The target is ribonuclease VapC from Actinomycetota.

Target sequence: MPEAVVLDAYAVLAFLDDEPGAEAVAEVLRSGEPWMTLVNLGEVAYIVECERGVEAAEEVWANLRAQERPGGGQAIRWLDVDEVLVRAAAKIKAGGGVSYADSFAAAAARILGCPVMTGDREFAVVEAAGIVVHWLPPPRVDAPVASGPMTG

Starting binder: MTLEERYAKKSAENAERVAYIVDYAERHGDERLLRKALEHGRIANPAIAELALLNLIEEIERAQ

Folding the sequences together gives this model.
């Protein structure tokens, strides 16, 4: 049975960049009940824009908003950015240790009664405050394979 | 692998997925499925394209 889970920007970027956590995020996108706020989509968008330009960011936005499941329906459920969510996020932000954008993902998880799926270490603070975190693995270590010269 | 190498590999796998779905759609006269496969095959981010194409393949498998 699908379980609800909130995706933050870390989770989505891991999926987009085929990082070690990408398969877990893809599985949730295919057969789970993923939720996001537009605040966290906005964070994905600006990071993609900085790295790959505005056209890439617009395409990612459009495609994630339009992504469908087998048989129709949206893959990602979008939690409205309303007064309830904003006030919950502000309360979490006031507790310290998390960014305002991350506070929206944490607030969404609290409101929905479900975990946040992320590998962003600052969520350890919200985990200590009672929000369940499904931890993704860290990004690929792009350190060189220092086993010796590769060019013989 | 670098990010660009991972993207290239996934794009190649996606091209095979598109070919599979197109062949199935043409054999079954399913114009909606054909159009979606071609649209999804043009998605620039290979991870998004993969997700969309795998969902279409799942639809095919459930119909069988």
């Amino acid at each position: 049975m699908p379980e609800a889970v909130v995706l933050d920007a870390y989770a989505v970027l891991a999926f987009l960049d085929d990082e070690p956590g990408a398969e877990a995020v893809a599985e949730v996108l295919r057969s789970g009940e993923p939720w996001m706020t537009l605040v966290n989509l906005g964070e994905v968008a600006y990071i993609v824009e900085c790295e790959r330009g505005v056209e890439a960011a617009e395409e990612v936005w459009a495609n994630l908003r339009a992504q469908e499941r087998p048989g129709g329906g949206q893959a990602i459920r979008w939690l409205d950015v309303d007064e309830v969510l904003v006030r919950a996020a502000a309360k979490i932000k006031a507790g310290g240790g998390v960014s305002y954008a991350d506070s929206f993902a944490a607030a969404a998880a609290r409101i929905l009664g479900c975990p946040v799926m992320t590998g962003d270490r600052e969520f350890a603070v919200v985990e200590a405050a009672g929000i369940v975190v499904h931890w993704l693995p860290p990004p690929r270590v792009d350190a060189p394979v220092a086993s010796g010269p590769m060019t013989g | 692998m670098t990010l660009e190498e991972r993207y290239a590999k996934k794009s190649a796998e996606n091209a095979e997925r598109v070919a599979y779905i197109v062949d199935y759609a043409e054999r079954h006269g399913d114009e909606r499925l054909l159009r979606k496969a071609l649209e999804h095959g043009r998605i620039a981010n290979p991870a998004i394209a993969e997700l969309a194409l795998l969902n279409l393949i799942e639809e095919i498998e459930r119909a069988q």

Every structure and outcome here is a model's prediction, not an experimental measurement.

## Variant 1

A52T + E59I changes two residues in the binder's third helix that only graze target Q67 and P70, respectively. In the prediction, the pair appears to compromise binding severely, and the starting design remains the current lead. No reliable complex emerges. Both new side chains are β-branched, which may strain the helix.

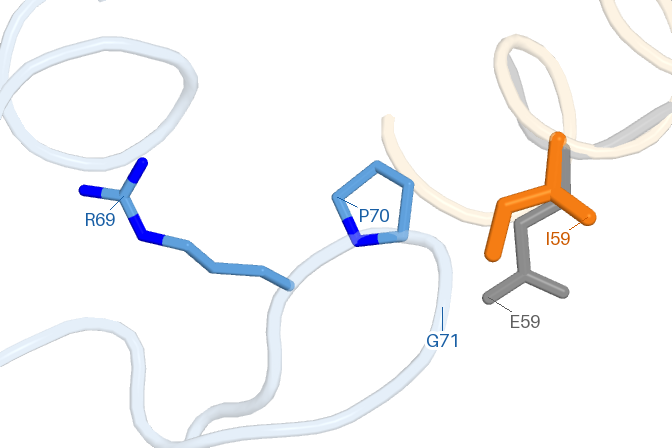
E59I, overlaid on the earlier pose near target R69, P70 and G71, with the old side chain gray, the new one orange and target residues blue. In every panel, a dashed line is a polar contact in that particular model; the text counts only contacts that most of the models share.

## Variant 2

I48F + N55D alters binder I48, which rests against target L16, V60 and N63, and binder N55, which meets target P70 and hydrogen-bonds to the E68 backbone. The prediction is that binding weakens sharply. The binder has no dependable placement, so crowding by the ring and a misplaced charge both remain possible causes.

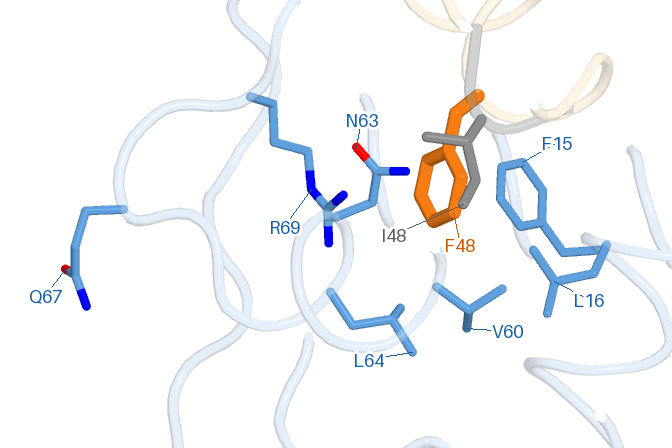
I48F near target L16, V60 and N63.

## Variant 3

In L3F + K36M + L54Y + E58D, binder L3 starts against target D17, K36 has no stable partner, L54 brushes target R30, and E58 forms a salt bridge with it. This sequence is predicted to bind more loosely. F3 adds target R52 and Y54 leans on R30, but the shorter D58 loses the bridge and binder Y7 loses its hydrogen bonds. Those losses may outweigh the added packing.

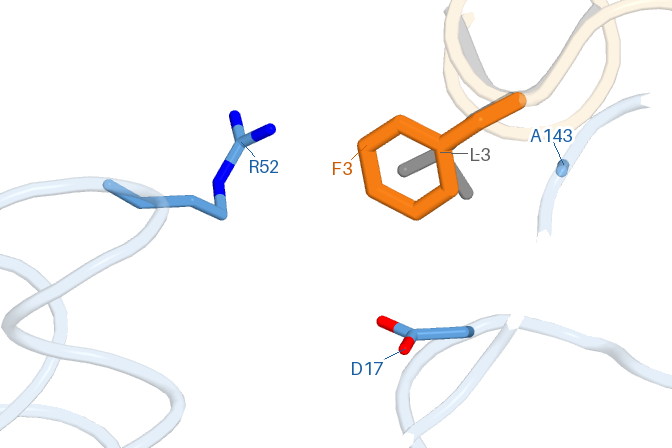
L3F near target D17 and R52.

## Variant 4

I48V removes one carbon from the binder residue facing target L16, V60 and N63. The modelled binder should bind less avidly than the current lead. Valine touches target F15 instead, and binder I43 loses target N63. Isoleucine's extra reach seems necessary to fill this largely hydrophobic patch.

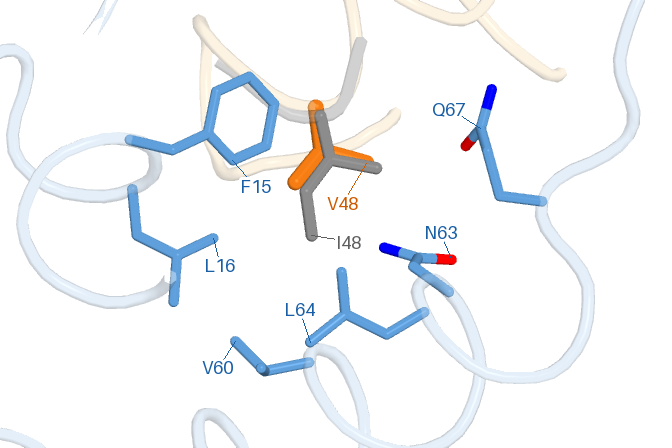
I48V among target F15, L16, V60 and N63.

## Variant 5

E4K + N55Y changes binder E4, which has no lasting contact, and N55, which touches target P70 and the E68 backbone. The variant is expected to bind less tightly than the current lead. Y55 spreads across target R30, Q67 through P70, and A75, and hydrogen-bonds to the L29 backbone, while K4 finds no partner. These richer contacts do not explain the decline.

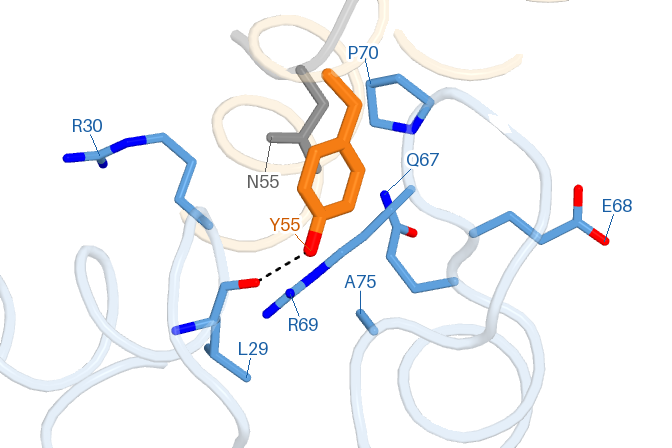
N55Y near target L29, R30, P70 and A75.

## Variant 6

A52P + L54F replaces binder residues that only skim target Q67 and R30. The prediction places it far below the current lead, without a trustworthy complex. Proline is the likelier culprit, since it lacks the backbone NH that a helix needs.

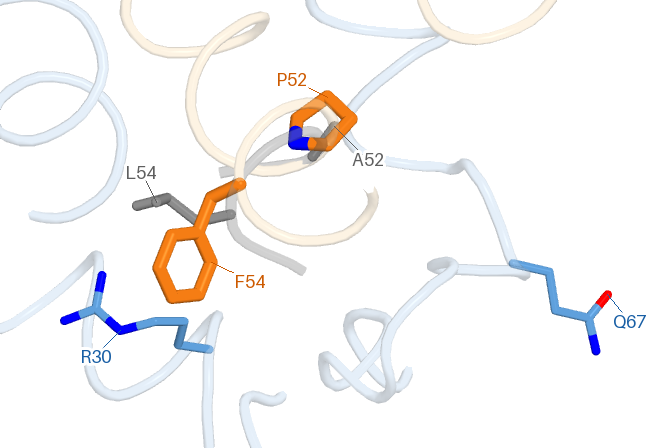
L54F and A52P near target R30 and Q67.

## Variant 7

In R6N + R62G, binder R62 has no stable partner, whereas R6 hydrogen-bonds to the backbone of target D17 and D18, forms salt bridges with D18 and E19, and lies against R140. The pair appears to compromise predicted binding badly. N6 reaches only D18. Losing the long cation probably matters, though glycine may also loosen the third helix.

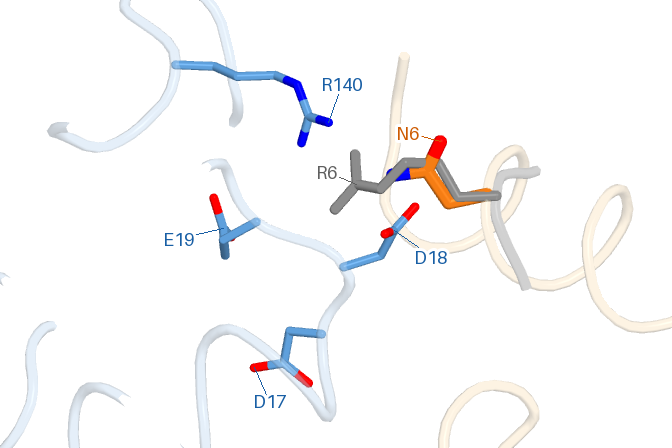
R6N near target D17, D18, E19 and R140.

## Variant 8

N55F replaces the binder asparagine that meets target P70 and the E68 backbone. The prediction is that it strengthens binding, making this the current lead. The hydrogen bond goes, but the ring covers target R30, Q67 through P70, and A75. Broad nonpolar packing apparently pays better. Tyrosine covered the same surface, so its hydroxyl or the accompanying E4K may explain its poorer showing.

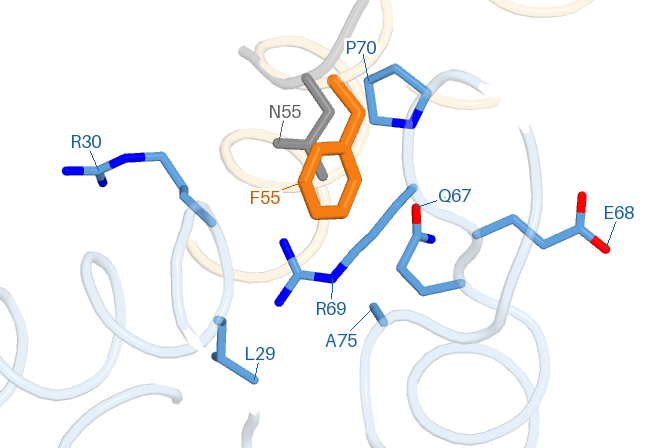
N55F near target R30, R69, P70 and A75.

## Variant 9

A44N changes a binder loop residue whose backbone hydrogen-bonds to target E59. The sequence is predicted to bind about as tightly as the current lead and is not kept. Asparagine adds a hydrogen bond and packing with E59, but binder Y7 loses its bond to target D17, and binder N45 its packing against target L16. The changes may cancel.

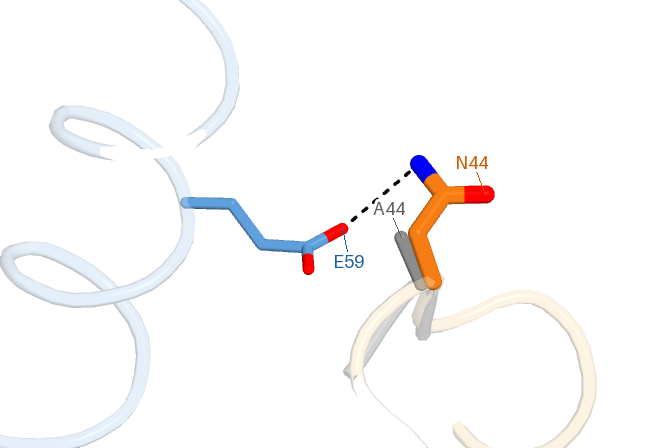
A44N beside target E59.

## Variant 10

K10T + N45F + F55K + E58M touches several binder sites: K10 grazes target D18, N45 hydrogen-bonds to the target L16 backbone, and F55 and E58 both meet target P70. This binder is expected to bind far less avidly than the current lead. It has no convincing placement. Losing the F55 ring and the N45 amide could each contribute.

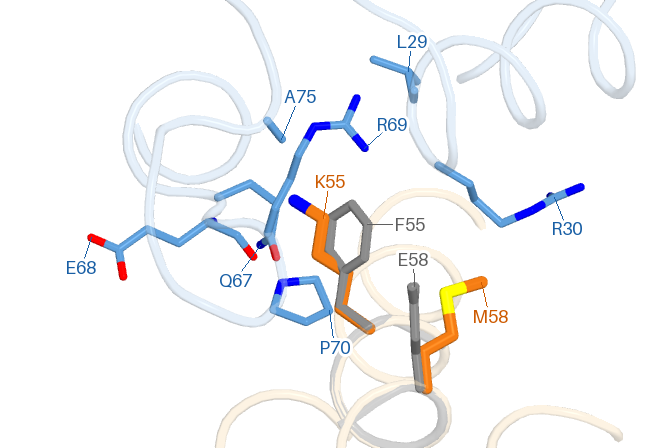
F55K and E58M, overlaid on the earlier pose near target R30, R69 and P70.

## Variant 11

In L3Q + R6E + Y7F + L54D, binder L3, R6 and Y7 all engage target D17, R6 also pairs with target D18, and L54 brushes target R30. The modelled variant should bind less tightly than the current lead. Q3 hydrogen-bonds to the D17 backbone and D54 pairs with R30, but F7 loses tyrosine's hydrogen bonds and E6 faces D18 with the same charge. That repulsion is a plausible cause.

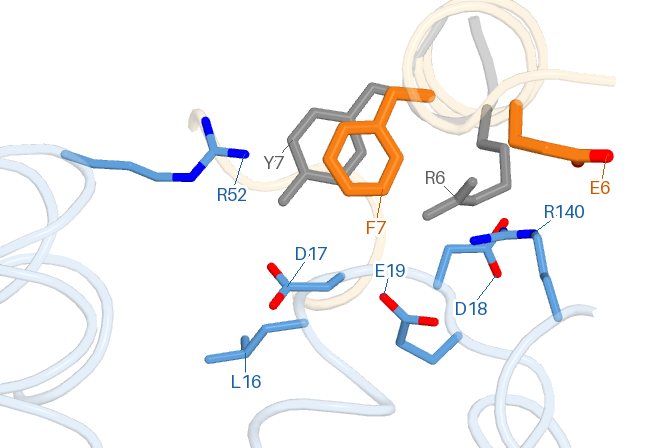
R6E and Y7F near target L16, D17 and D18.

## Variant 12

A47S + A52F changes binder A47, which sits against target F15 and L16, and A52, which skims target Q67. The prediction places it above the current lead, which it replaces. S47 keeps the packing and hydrogen-bonds to the F15 backbone, F52 reaches target N63 and Q67, and binder K10 forms a salt bridge with target D18. Either mutation could be responsible.

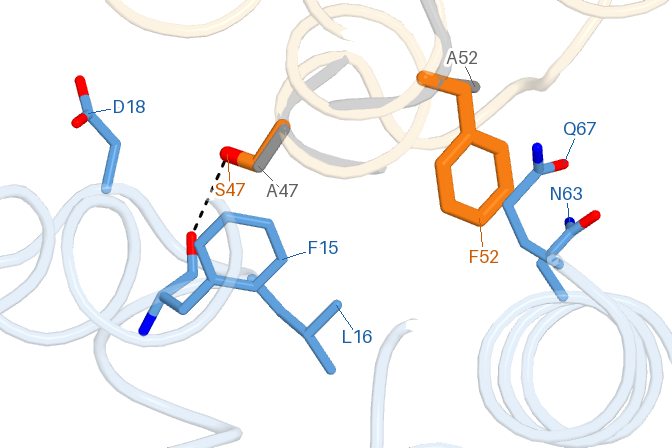
A47S and A52F near target F15, L16, N63 and Q67.

## Variant 13

I43N + A44V + I48S + L51E alters binder I43, against target N63; A44, bonded to target E59; I48, against target L16, V60 and N63; and L51, against target F15, L29 and R30. In the model, this appears to compromise binding drastically, leaving no reliable complex. Three hydrophobic side chains turn polar, probably dismantling the core of the interface.

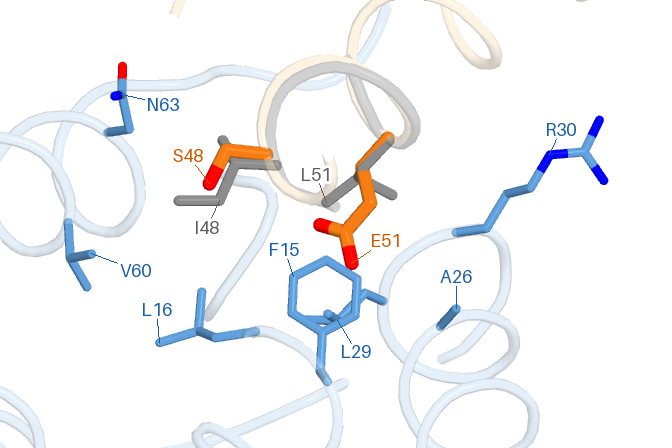
L51E and I48S, overlaid on the earlier pose near target F15, L16, L29 and V60.

## Variant 14

E13R + H40Y changes binder E13, which has no stable partner, and H40, which grazes target Q67. The prediction is that binding stays about the same, so the current lead stands. R13 remains unengaged. Y40 and binder L56 reach target P70, while binder F52 trades target Q67 for R69, a rearrangement with little apparent benefit.

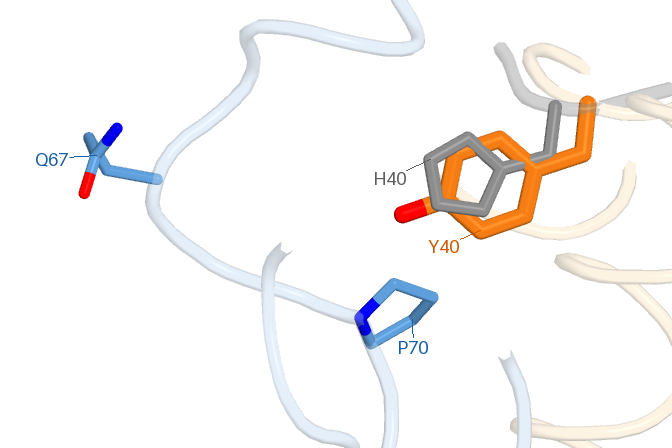
H40Y near target Q67 and P70.

## Variant 15

In D30L + S47H + F52A + E61R, binder D30 and E61 lack lasting contacts, S47 nestles against target F15 and L16, and F52 meets target N63 and Q67. The sequence is predicted to bind far more loosely, with no credible placement. Alanine at 52 was tolerated in earlier leads, so I suspect histidine is too bulky for position 47, though nothing isolates it.

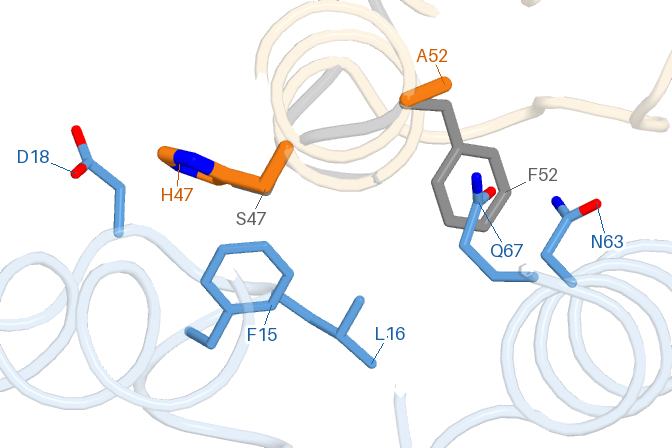
S47H and F52A near target F15, L16, N63 and Q67.

## Variant 16

L3K replaces the binder leucine resting on target D17. The modelled binder should bind about as avidly as the current lead and is not kept. Lysine adds a salt bridge with D17 but approaches the positive target R52, which may offset the gain.

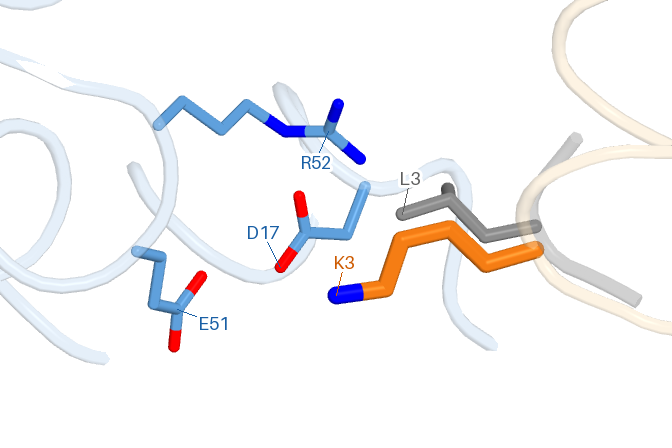
L3K near target D17, E51 and R52.

## Variant 17

M1Y + R6E changes the unengaged binder M1 and binder R6, which grips the backbone of target D17 and D18 and pairs with E19. The variant is expected to bind much less tightly than the current lead. Y1 merely grazes target A143, while E6 loses those bonds and sits against the like-charged D18. Charge reversal again looks responsible.

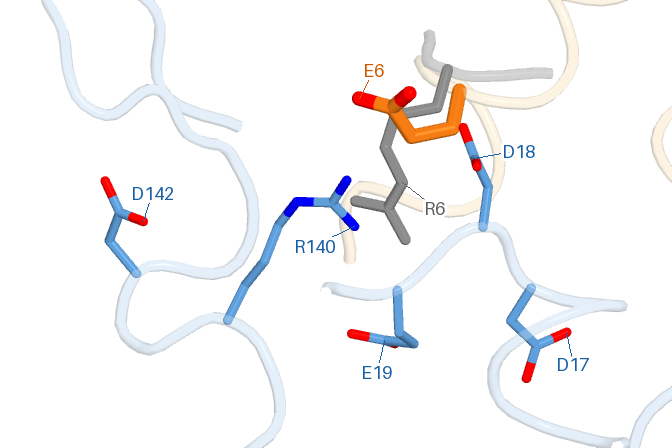
R6E near target D17, D18 and E19.

## Variant 18

In L3K + E4D + Y7L + L54E, binder L3 and Y7 rest on target D17, Y7 also hydrogen-bonds to the target L16 backbone, E4 is unengaged, and L54 brushes target R30. The prediction places it above the current lead, and it takes over. K3 forms salt bridges with target D17 and E51, and D4 with target R52. L7 keeps only the D17 packing, E54 has no stable partner, and binder S47 now bonds to the L16 backbone. Since L3K alone was neutral, the gain may come from D4 offsetting the nearby positive charge, or from the other mutations.

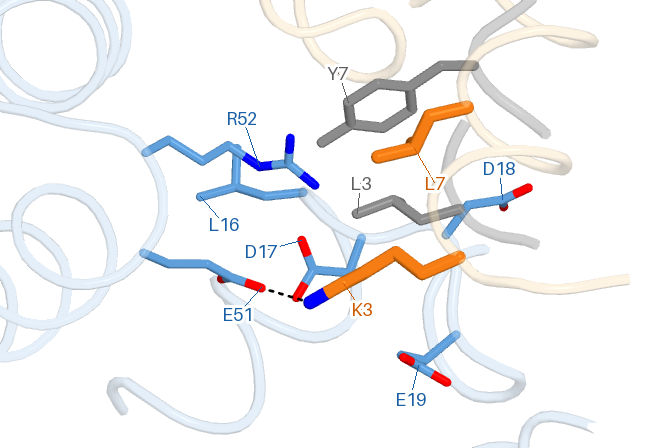
L3K and Y7L near target D17, E51 and R52.

## What the target wants

The best design carries L3K + E4D + Y7L + A47S + A52F + L54E + N55F and is predicted to bind far better than the start, with a confidently modelled interface.

Final binder: MTKDERLAKKSAENAERVAYIVDYAERHGDERLLRKALEHGRIANPSIAELFLEFLIEEIERAQ

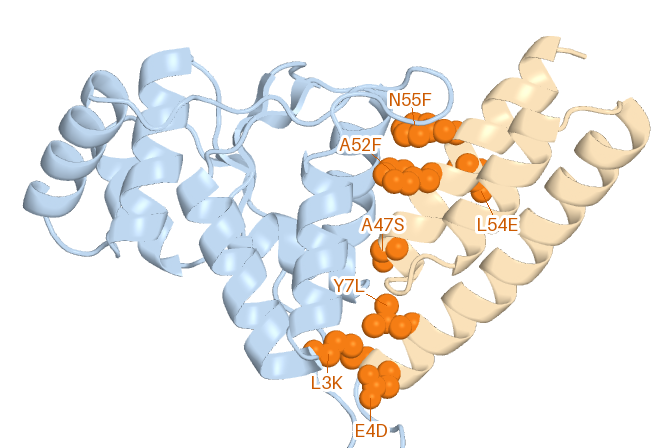
The final complex, with the target pale blue, the binder pale orange and the side chains that differ from the start as orange spheres.

The predictions favor a hydrophobic third helix. Binder I48 fits against target L16 and V60, L51 against target F15 and L29, and phenylalanines at 52 and 55 flank target P70, with F55 the only gain isolated by a single mutation. Beside this core, the small polar S47 and N45 of the binder hydrogen-bond to the target backbone at F15 and L16.

On the first helix, the predictions favor matched charges: binder R6, K10 and K3 facing target D17, D18, E19 and E51, and binder D4 facing target R52.

They argue against replacing binder R6, resizing I48, making the core polar or charged, putting bulk at 47, or placing proline in the third helix. Most of these warnings rest on combined mutations, so they remain inferences.